The surface this nanobody covers on CutA, the periplasmic divalent cation tolerance protein from Anaplasma, is a patch of helices and loops that extends into a proline-rich tail. All structures and binding effects described here are computed, not measured.

Target: MEDGLSVVYATFPDYDTAYKIGSSLLRDGVVACVNIFCNVTSMYMWDEEMHTGEECVAVMKTVKSLGEEAINRILEQHPYDIPALFSVDAERCSPAFLEWVALRTGAAVPPEKPIDKP

Starting nanobody: QVQLVESGGGLVQAGGSLRLSCAASGATFSLIAMTWFRQAPGKEREFVAAVHRNATLTTYLPSVKGRFTISRDNAKNTVYLQMSSLKPEDTAVYYCGGIALDDDDPYSAKFYWGQGTQVTVSS

Predicted complex (target, then binder):
């Protein structure tokens, strides 16, 4: 079984919410790193009218095997009933970055040639 | 610094079961995962199982999947390997491993190892 990179996208009403939830996942090693983008214009149609608002977006990086857990943990803490929340598995990822992400999330599977006692 | 101490090894007949334990002490807050490796006579050390400290993620060597179960007790900083349906080819020294994040270098991890515990499965 070979793991890969998963990118979790989530919207939040403000920076403090994105920071709180992102920090929780970081501390638990469920994600390796988080980008938070604020002042994001959210646009959608409702009742034949264009509605706009301002939100923050978090882009979180983890391994494929932790993607579902990341989504579930975000959903449990999220203030919206139906947040924009999903993951995308990367088709390609630089090897060093994937290796680092796996390391930071505790998902690294050591090679069959084990590391000698430190 | 993290110290790992294994226990629970021994002699068992084929088809039997054993439960290995690994107690971690020291700076255990830095651990993100714990692992089991094994090394049979004349062979290289091979990965057996790993468990994430906080998530539900577990990983197994294919040949032990369904027979071995790794679990954790975070309050005791202890990891277990429940081995069932044991076969003579499972005979090895089993090593507990720990993966710790390095506060001083976010691009590296430290690996810790116990001294090993012998498991012998007789036919």
């Amino acid at each position: 079984m070979e793991d890969g990179l998963s990118v979790v996208y989530a919207t939040f009403p403000d920076y403090d919410t994105a920071y709180k939830i992102g920090s929780s996942l970081l501390r638990d090693g469920v994600v390796a790193c988080v980008n938070i983008f604020c002042n994001v214009t959210s646009m959608y149609m409702w009742d034949e009218e264009m509605h706009t608002g301002e939100e923050c977006v978090a882009v979180m990086k983890t391994v494929k095997s932790l993607g579902e857990e990341a989504i579930n943990r975000i959903l449990e803490q999220h203030p919206y009933d139906i947040p924009a929340l999903f993951s995308v598995d990367a088709e390609r990822c630089s090897p060093a970055f994937l290796e680092w992400v796996a390391l930071r999330t505790g998902a690294a599977v050591p090679p069959e040639k084990p590391i000698d006692k430190p | 610094q993290v110290q790992l101490v294994e226990s629970g090894g021994g002699l068992v007949q084929a088809g039997g079961s054993l439960r290995l334990s690994c107690a971690a002490s020291g700076a255990t807050f830095s651990l993100i995962a714990m692992t089991w490796f094994r090394q049979a006579p004349g062979k290289e050390r091979e990965f057996v199982a790993a468990v994430h400290r906080n998530a539900t993620l577990t990983t197994y060597l294919p040949s032990v999947k369904g027979r071995f179960t790794i679990s954790r007790d975070n309050a005791k900083n202890t990891v277990y390997l429940q081995m069932s349906s044991l076969k003579p080819e499972d005979t090895a020294v089993y090593y507990c491993g720990g993966i710790a994040l390095d506060d001083d270098d976010p691009y590296s991890a430290k690996f810790y190892w116990g001294q090993g515990t012998q498991v012998t499965v007789s036919s």

Numbering runs sequentially along each chain, without an antibody scheme. Swaps are always in the binder, and each variant is compared with the reference, the best design so far.

## Variant 1

Q: What does H52->A + A55->G + I99->V do?

A: It is predicted to bind far worse, with no reliable placement on the target. In the reference, binder H52 hydrogen-bonds to the backbone of target G29 and T105, A55 rests against target E69, and I99 grazes target A108. Every swap shortens a side chain, and alanine cannot supply histidine's bonds, but their effects cannot be separated.

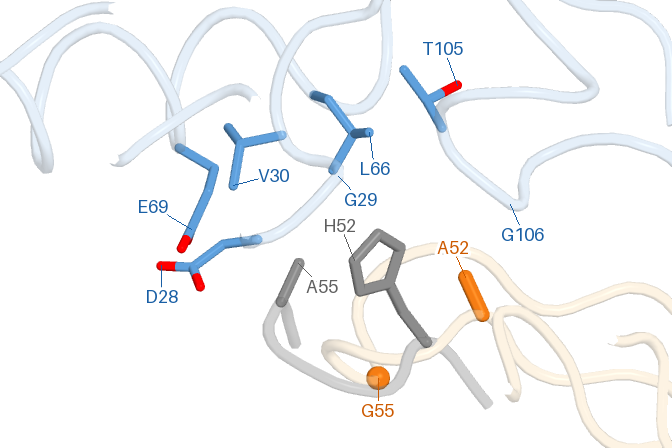
H52->A and A55->G near target G29, E69 and T105, with old side chains gray, new ones orange and target residues blue. Each close-up shows one of several predicted models, with close polar atoms joined by dashes; only those that persist from model to model count as bonds in the text.

## Variant 2

Q: What about I99->Y alone, in CDR3?

A: Predicted binding is about unchanged, and the reference stays. Tyrosine reaches further, hydrogen-bonding to the backbone of target L103 and packing against L103, G106 and P110. Binder A33 loses its contact with target G106, which may offset the gain.

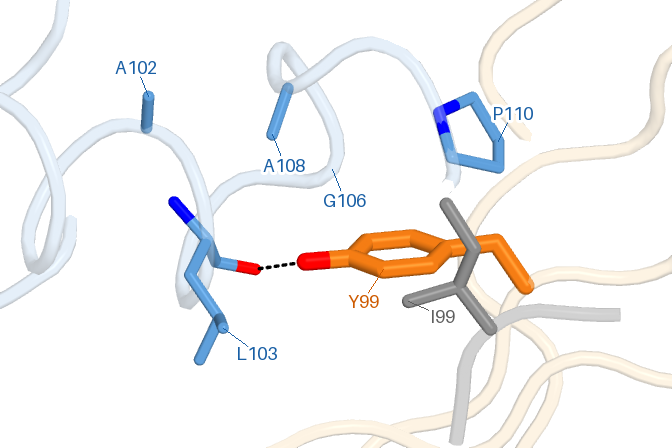
I99->Y beside target L103, G106 and P110.

## Variant 3

Q: How does T35->W + N54->R + I99->Y fare?

A: This combination is predicted to bind better and becomes the reference. In CDR1, W35 lies against target P110, where threonine made no lasting contact; aromatic rings generally stack well on proline. In CDR2, R54 trades asparagine's backbone hydrogen bonds for a salt bridge with target D28. Y99 bonds to the target backbone at A102, L103 and G106 through A108, and binder I32 gains contact with target T105. Since tyrosine alone was neutral, the gain presumably needs one or both of the other swaps.

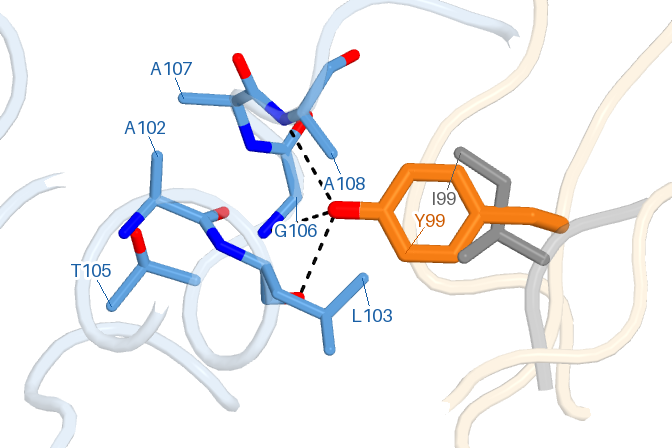
I99->Y among target A102, L103, G106, A107 and A108.

## Variant 4

Q: What follows from H52->I in CDR2?

A: The design is predicted to bind far worse and finds no convincing position. Isoleucine offers bulk but cannot hydrogen-bond through its side chain to target G29 and T105. This lone swap suggests that the polar ring is an anchor.

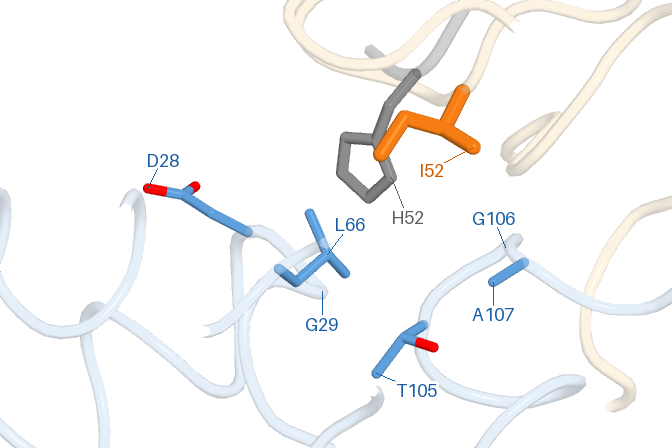
H52->I near target G29, T105 and G106.

## Variant 5

Q: What is the effect of I32->L + W35->I + Y99->V?

A: Much worse binding is predicted, and the placement becomes uncertain. Binder I32 was nestled against target T105 and G106, and leucine changes its shape. The other swaps remove the ring on target P110 and the tyrosine bonded along the target backbone. Any of these could contribute.

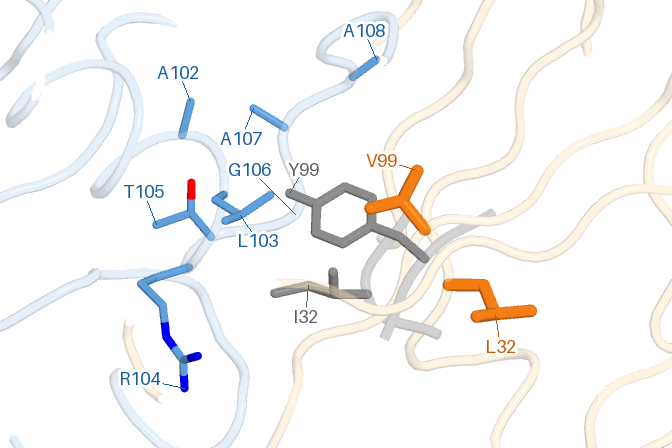
Y99->V and I32->L near target L103, T105 and G106.

## Variant 6

Q: And I32->D + L57->F + Y99->A?

A: This is predicted to bind far worse, without a dependable binding arrangement. Aspartate brings charge to the spot beside target T105 and G106, phenylalanine enlarges the CDR2 residue touching target S65 and L66, and alanine removes the tyrosine's ring and hydroxyl. No single cause is isolated.

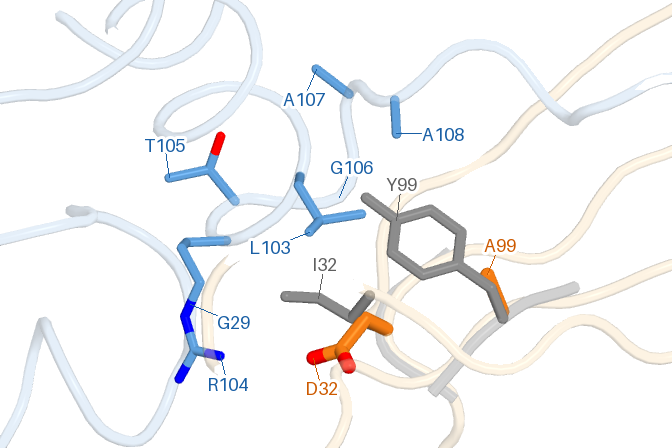
Y99->A and I32->D, overlaid on the reference pose near target L103, T105 and G106.

## Variant 7

Q: What happens with F111->L in CDR3?

A: The variant is expected to bind much worse. Leucine leaves target P110 and P111, where phenylalanine sat, and touches target I115 instead. Binder Y99 also loses its bonds to target A102, G106 and A108, so this swap may disturb how the neighbouring CDR3 residues sit.

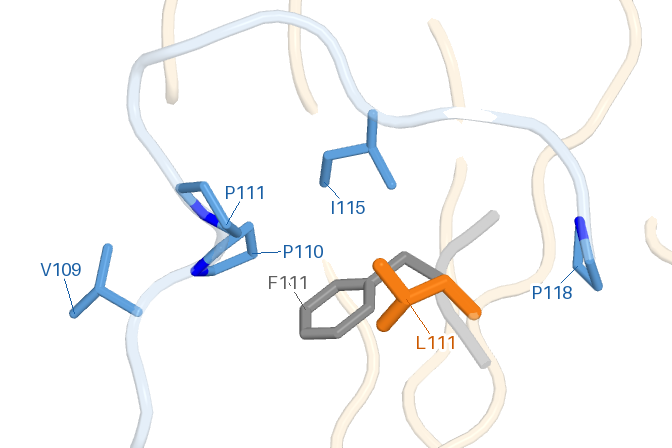
F111->L near target P110, P111 and I115.

## Variant 8

Q: How does I32->T + R54->L + Y99->M compare?

A: It is predicted to bind far worse, and no trustworthy complex emerges. Threonine offers less nonpolar surface to target T105 and G106, leucine cannot pair with the charge of target D28, and methionine lacks tyrosine's hydroxyl. Their individual costs are unknown.

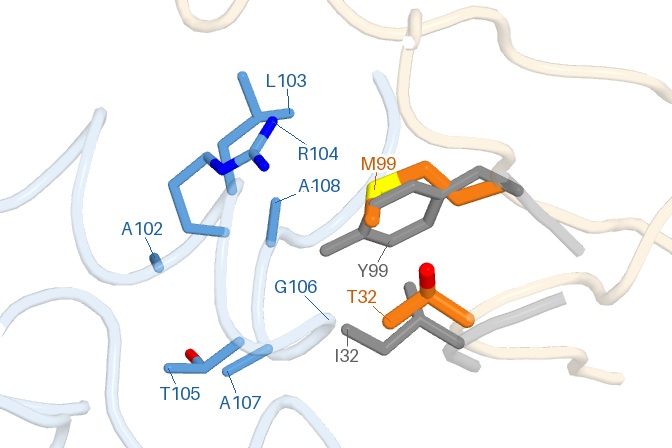
Y99->M and I32->T beside target L103, T105 and G106.

## Variant 9

Q: What does T56->S change in CDR2?

A: The design is predicted to bind better, and serine is carried into the new reference. Threonine had no stable target contact in the preceding reference, and serine only brushes target E69. The contacts do little to explain the improvement.

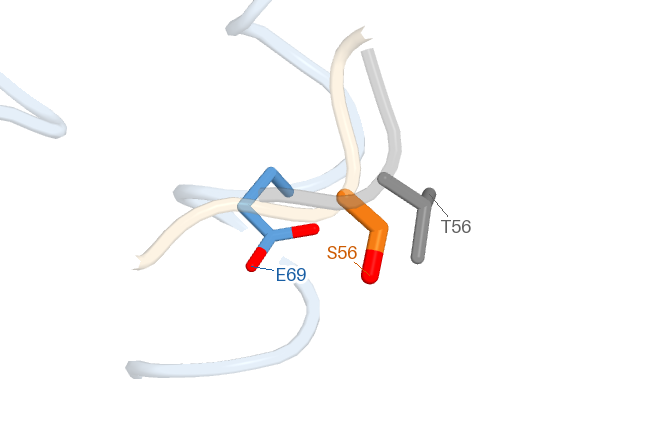
T56->S beside target E69.

## Variant 10

Q: What comes of I32->S + P106->Q + Y107->F?

A: Predicted binding is far worse, with no settled position on the target. Serine shrinks the side chain against target T105 and G106. In CDR3, binder P106 was bonded through its backbone to target W100 and R104, while Y107, now stripped of its hydroxyl, leaned on W100. The loss cannot be assigned to one swap.

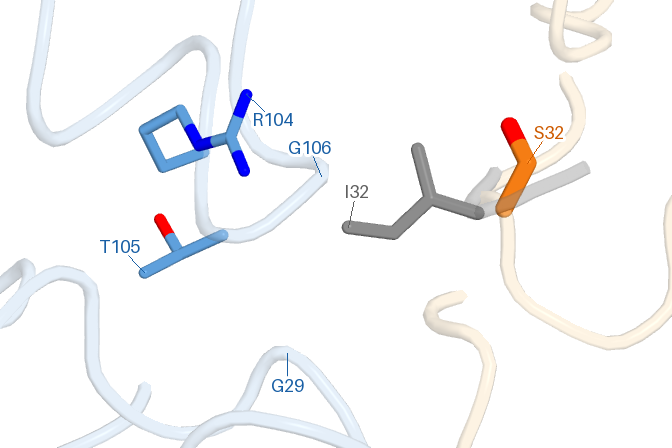
I32->S, overlaid on the reference pose near target T105 and G106.

## Variant 11

Q: What about L57->D + Y99->W + A109->Y?

A: This too is predicted to bind far worse and cannot be placed reliably. Aspartate puts a charge where leucine met target S65 and L66. Binder positions 99 and 109 both touched target L103, so enlarging them together may cause crowding.

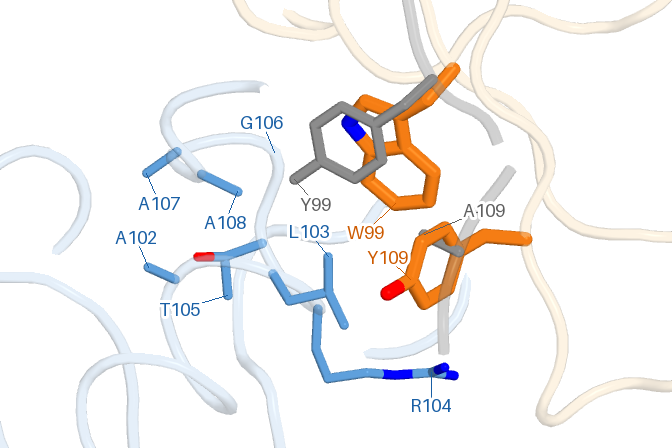
Y99->W and A109->Y, overlaid on the reference pose near target L103 and G106.

## Variant 12

Q: How does L101->Y + A109->V + F111->Y perform?

A: Far worse binding is expected, and the arrangement is again uncertain. Binder L101 rested on target R104, A109 on target L103, and F111 on target L103, P110 and P111. All these CDR3 side chains grow, perhaps beyond the room available.

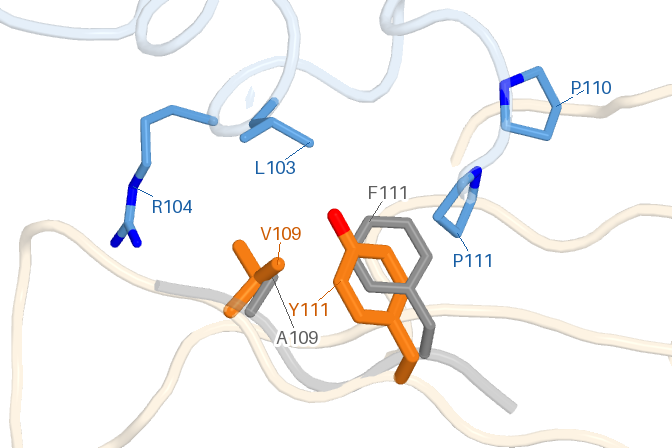
F111->Y and A109->V near target L103, P110 and P111.

## Variant 13

Q: What results from R53->M + P106->Q + F111->I?

A: It is predicted to bind better, and all three swaps enter the reference. Binder Q106 keeps the backbone bonds to target W100 and R104 and adds a side-chain bond to W100, which proline cannot make. I111 retains only target P111 from phenylalanine's contacts, and CDR2 position 53 has no steady contact before or after.

Elsewhere, binder H52 gains contact with target G106. Binder R54 loses its salt bridge, Y99 its bond to target A107, and A109 its contact with target L103. Glutamine's bond is a plausible benefit, though not isolated. In this combination, neither the salt bridge nor an aromatic ring at binder 111 appears essential.

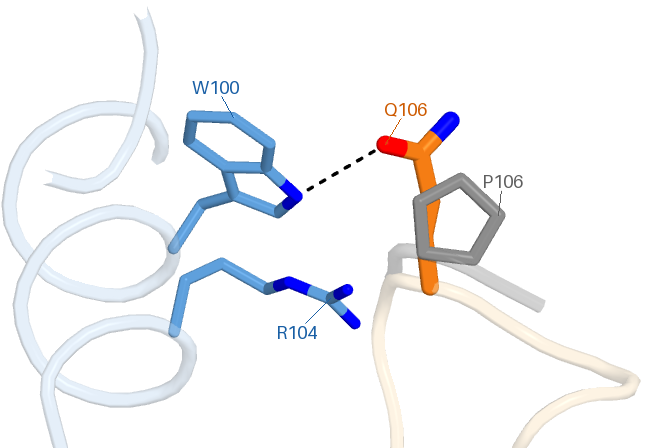
P106->Q beside target W100 and R104.

## Variant 14

Q: What does W35->Y + R54->E + L57->W do?

A: The variant is predicted to bind much worse. Binder Y35 still meets target P110, but E54 brings a negative charge close to target D28 and lacks arginine's bond to the backbone of target R27. W57 leaves target L66 for A107 and S65, hydrogen-bonding to the latter. Binder F37 gains contact with target E112, while A33, H52 and Y99 each lose an interaction with target G106. Repulsion and a shifted fit are both plausible causes.

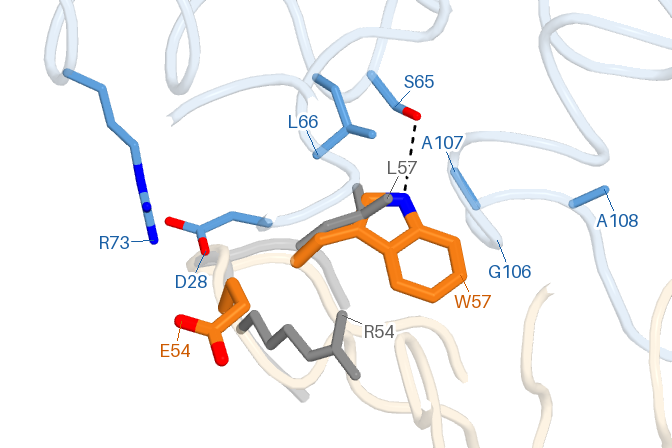
R54->E and L57->W near target D28, S65, L66 and A107.

## Variant 15

Q: What is the effect of T58->K in CDR2?

A: Predicted binding stays about level, so the swap is not kept. Neither side chain makes lasting contact with the target, which probably explains why the added charge matters little.

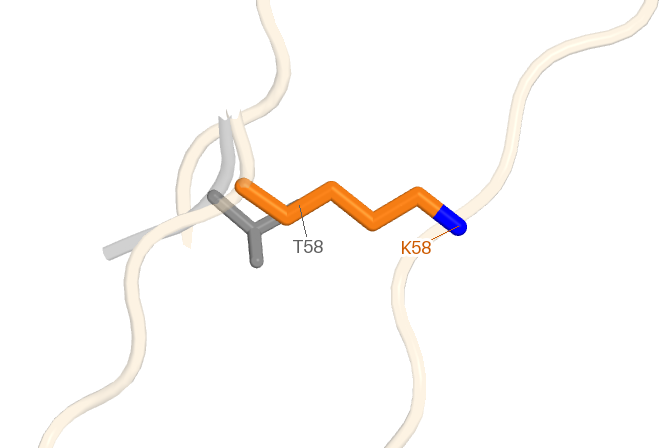
T58->K, with no target residue close enough to draw.

## The resulting design

The best design is variant 13, predicted to bind far better than the start, with a confidently modelled interface. It carries T35->W + R53->M + N54->R + T56->S + I99->Y + P106->Q + F111->I.

Final nanobody: QVQLVESGGGLVQAGGSLRLSCAASGATFSLIAMWWFRQAPGKEREFVAAVHMRASLTTYLPSVKGRFTISRDNAKNTVYLQMSSLKPEDTAVYYCGGYALDDDDQYSAKIYWGQGTQVTVSS

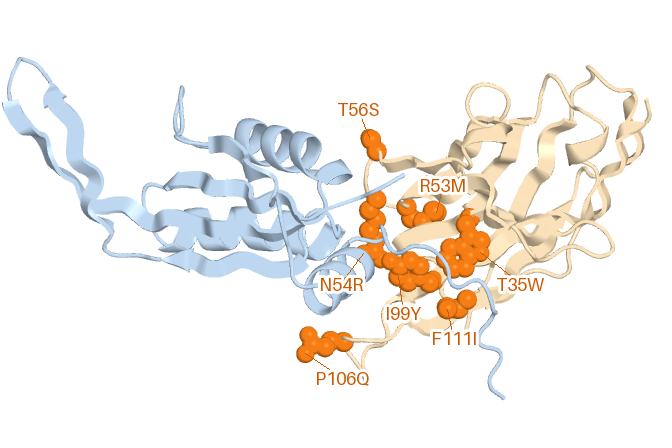
The whole final complex, with the target pale blue, the binder pale orange and side chains that differ from the start as orange spheres.

## What this target wants

The predictions favor side chains that hydrogen-bond to exposed target backbone, surrounded by snug nonpolar packing. Binder H52, bonded to target G29 and T105, has the clearest support. Y99 lies along target L103 to A108 and helps, if at all, only in combination. Binder I32 and A33 cover target G106, W35 and F37 meet target P110, and L57 meets target L66. In CDR3, L101 rests on target L103 and R104, Q106 and Y107 engage target W100, and I111 touches target P111. Serine is favored over threonine at binder 56, and arginine suits 54, beside acidic target D28.

The swaps most clearly disfavored are isoleucine at binder 52 and leucine at 111. On weaker evidence from combined swaps, the predictions also argue against replacing I32 or Y99, putting acids at 32, 54 or 57, and adding bulk around target L103.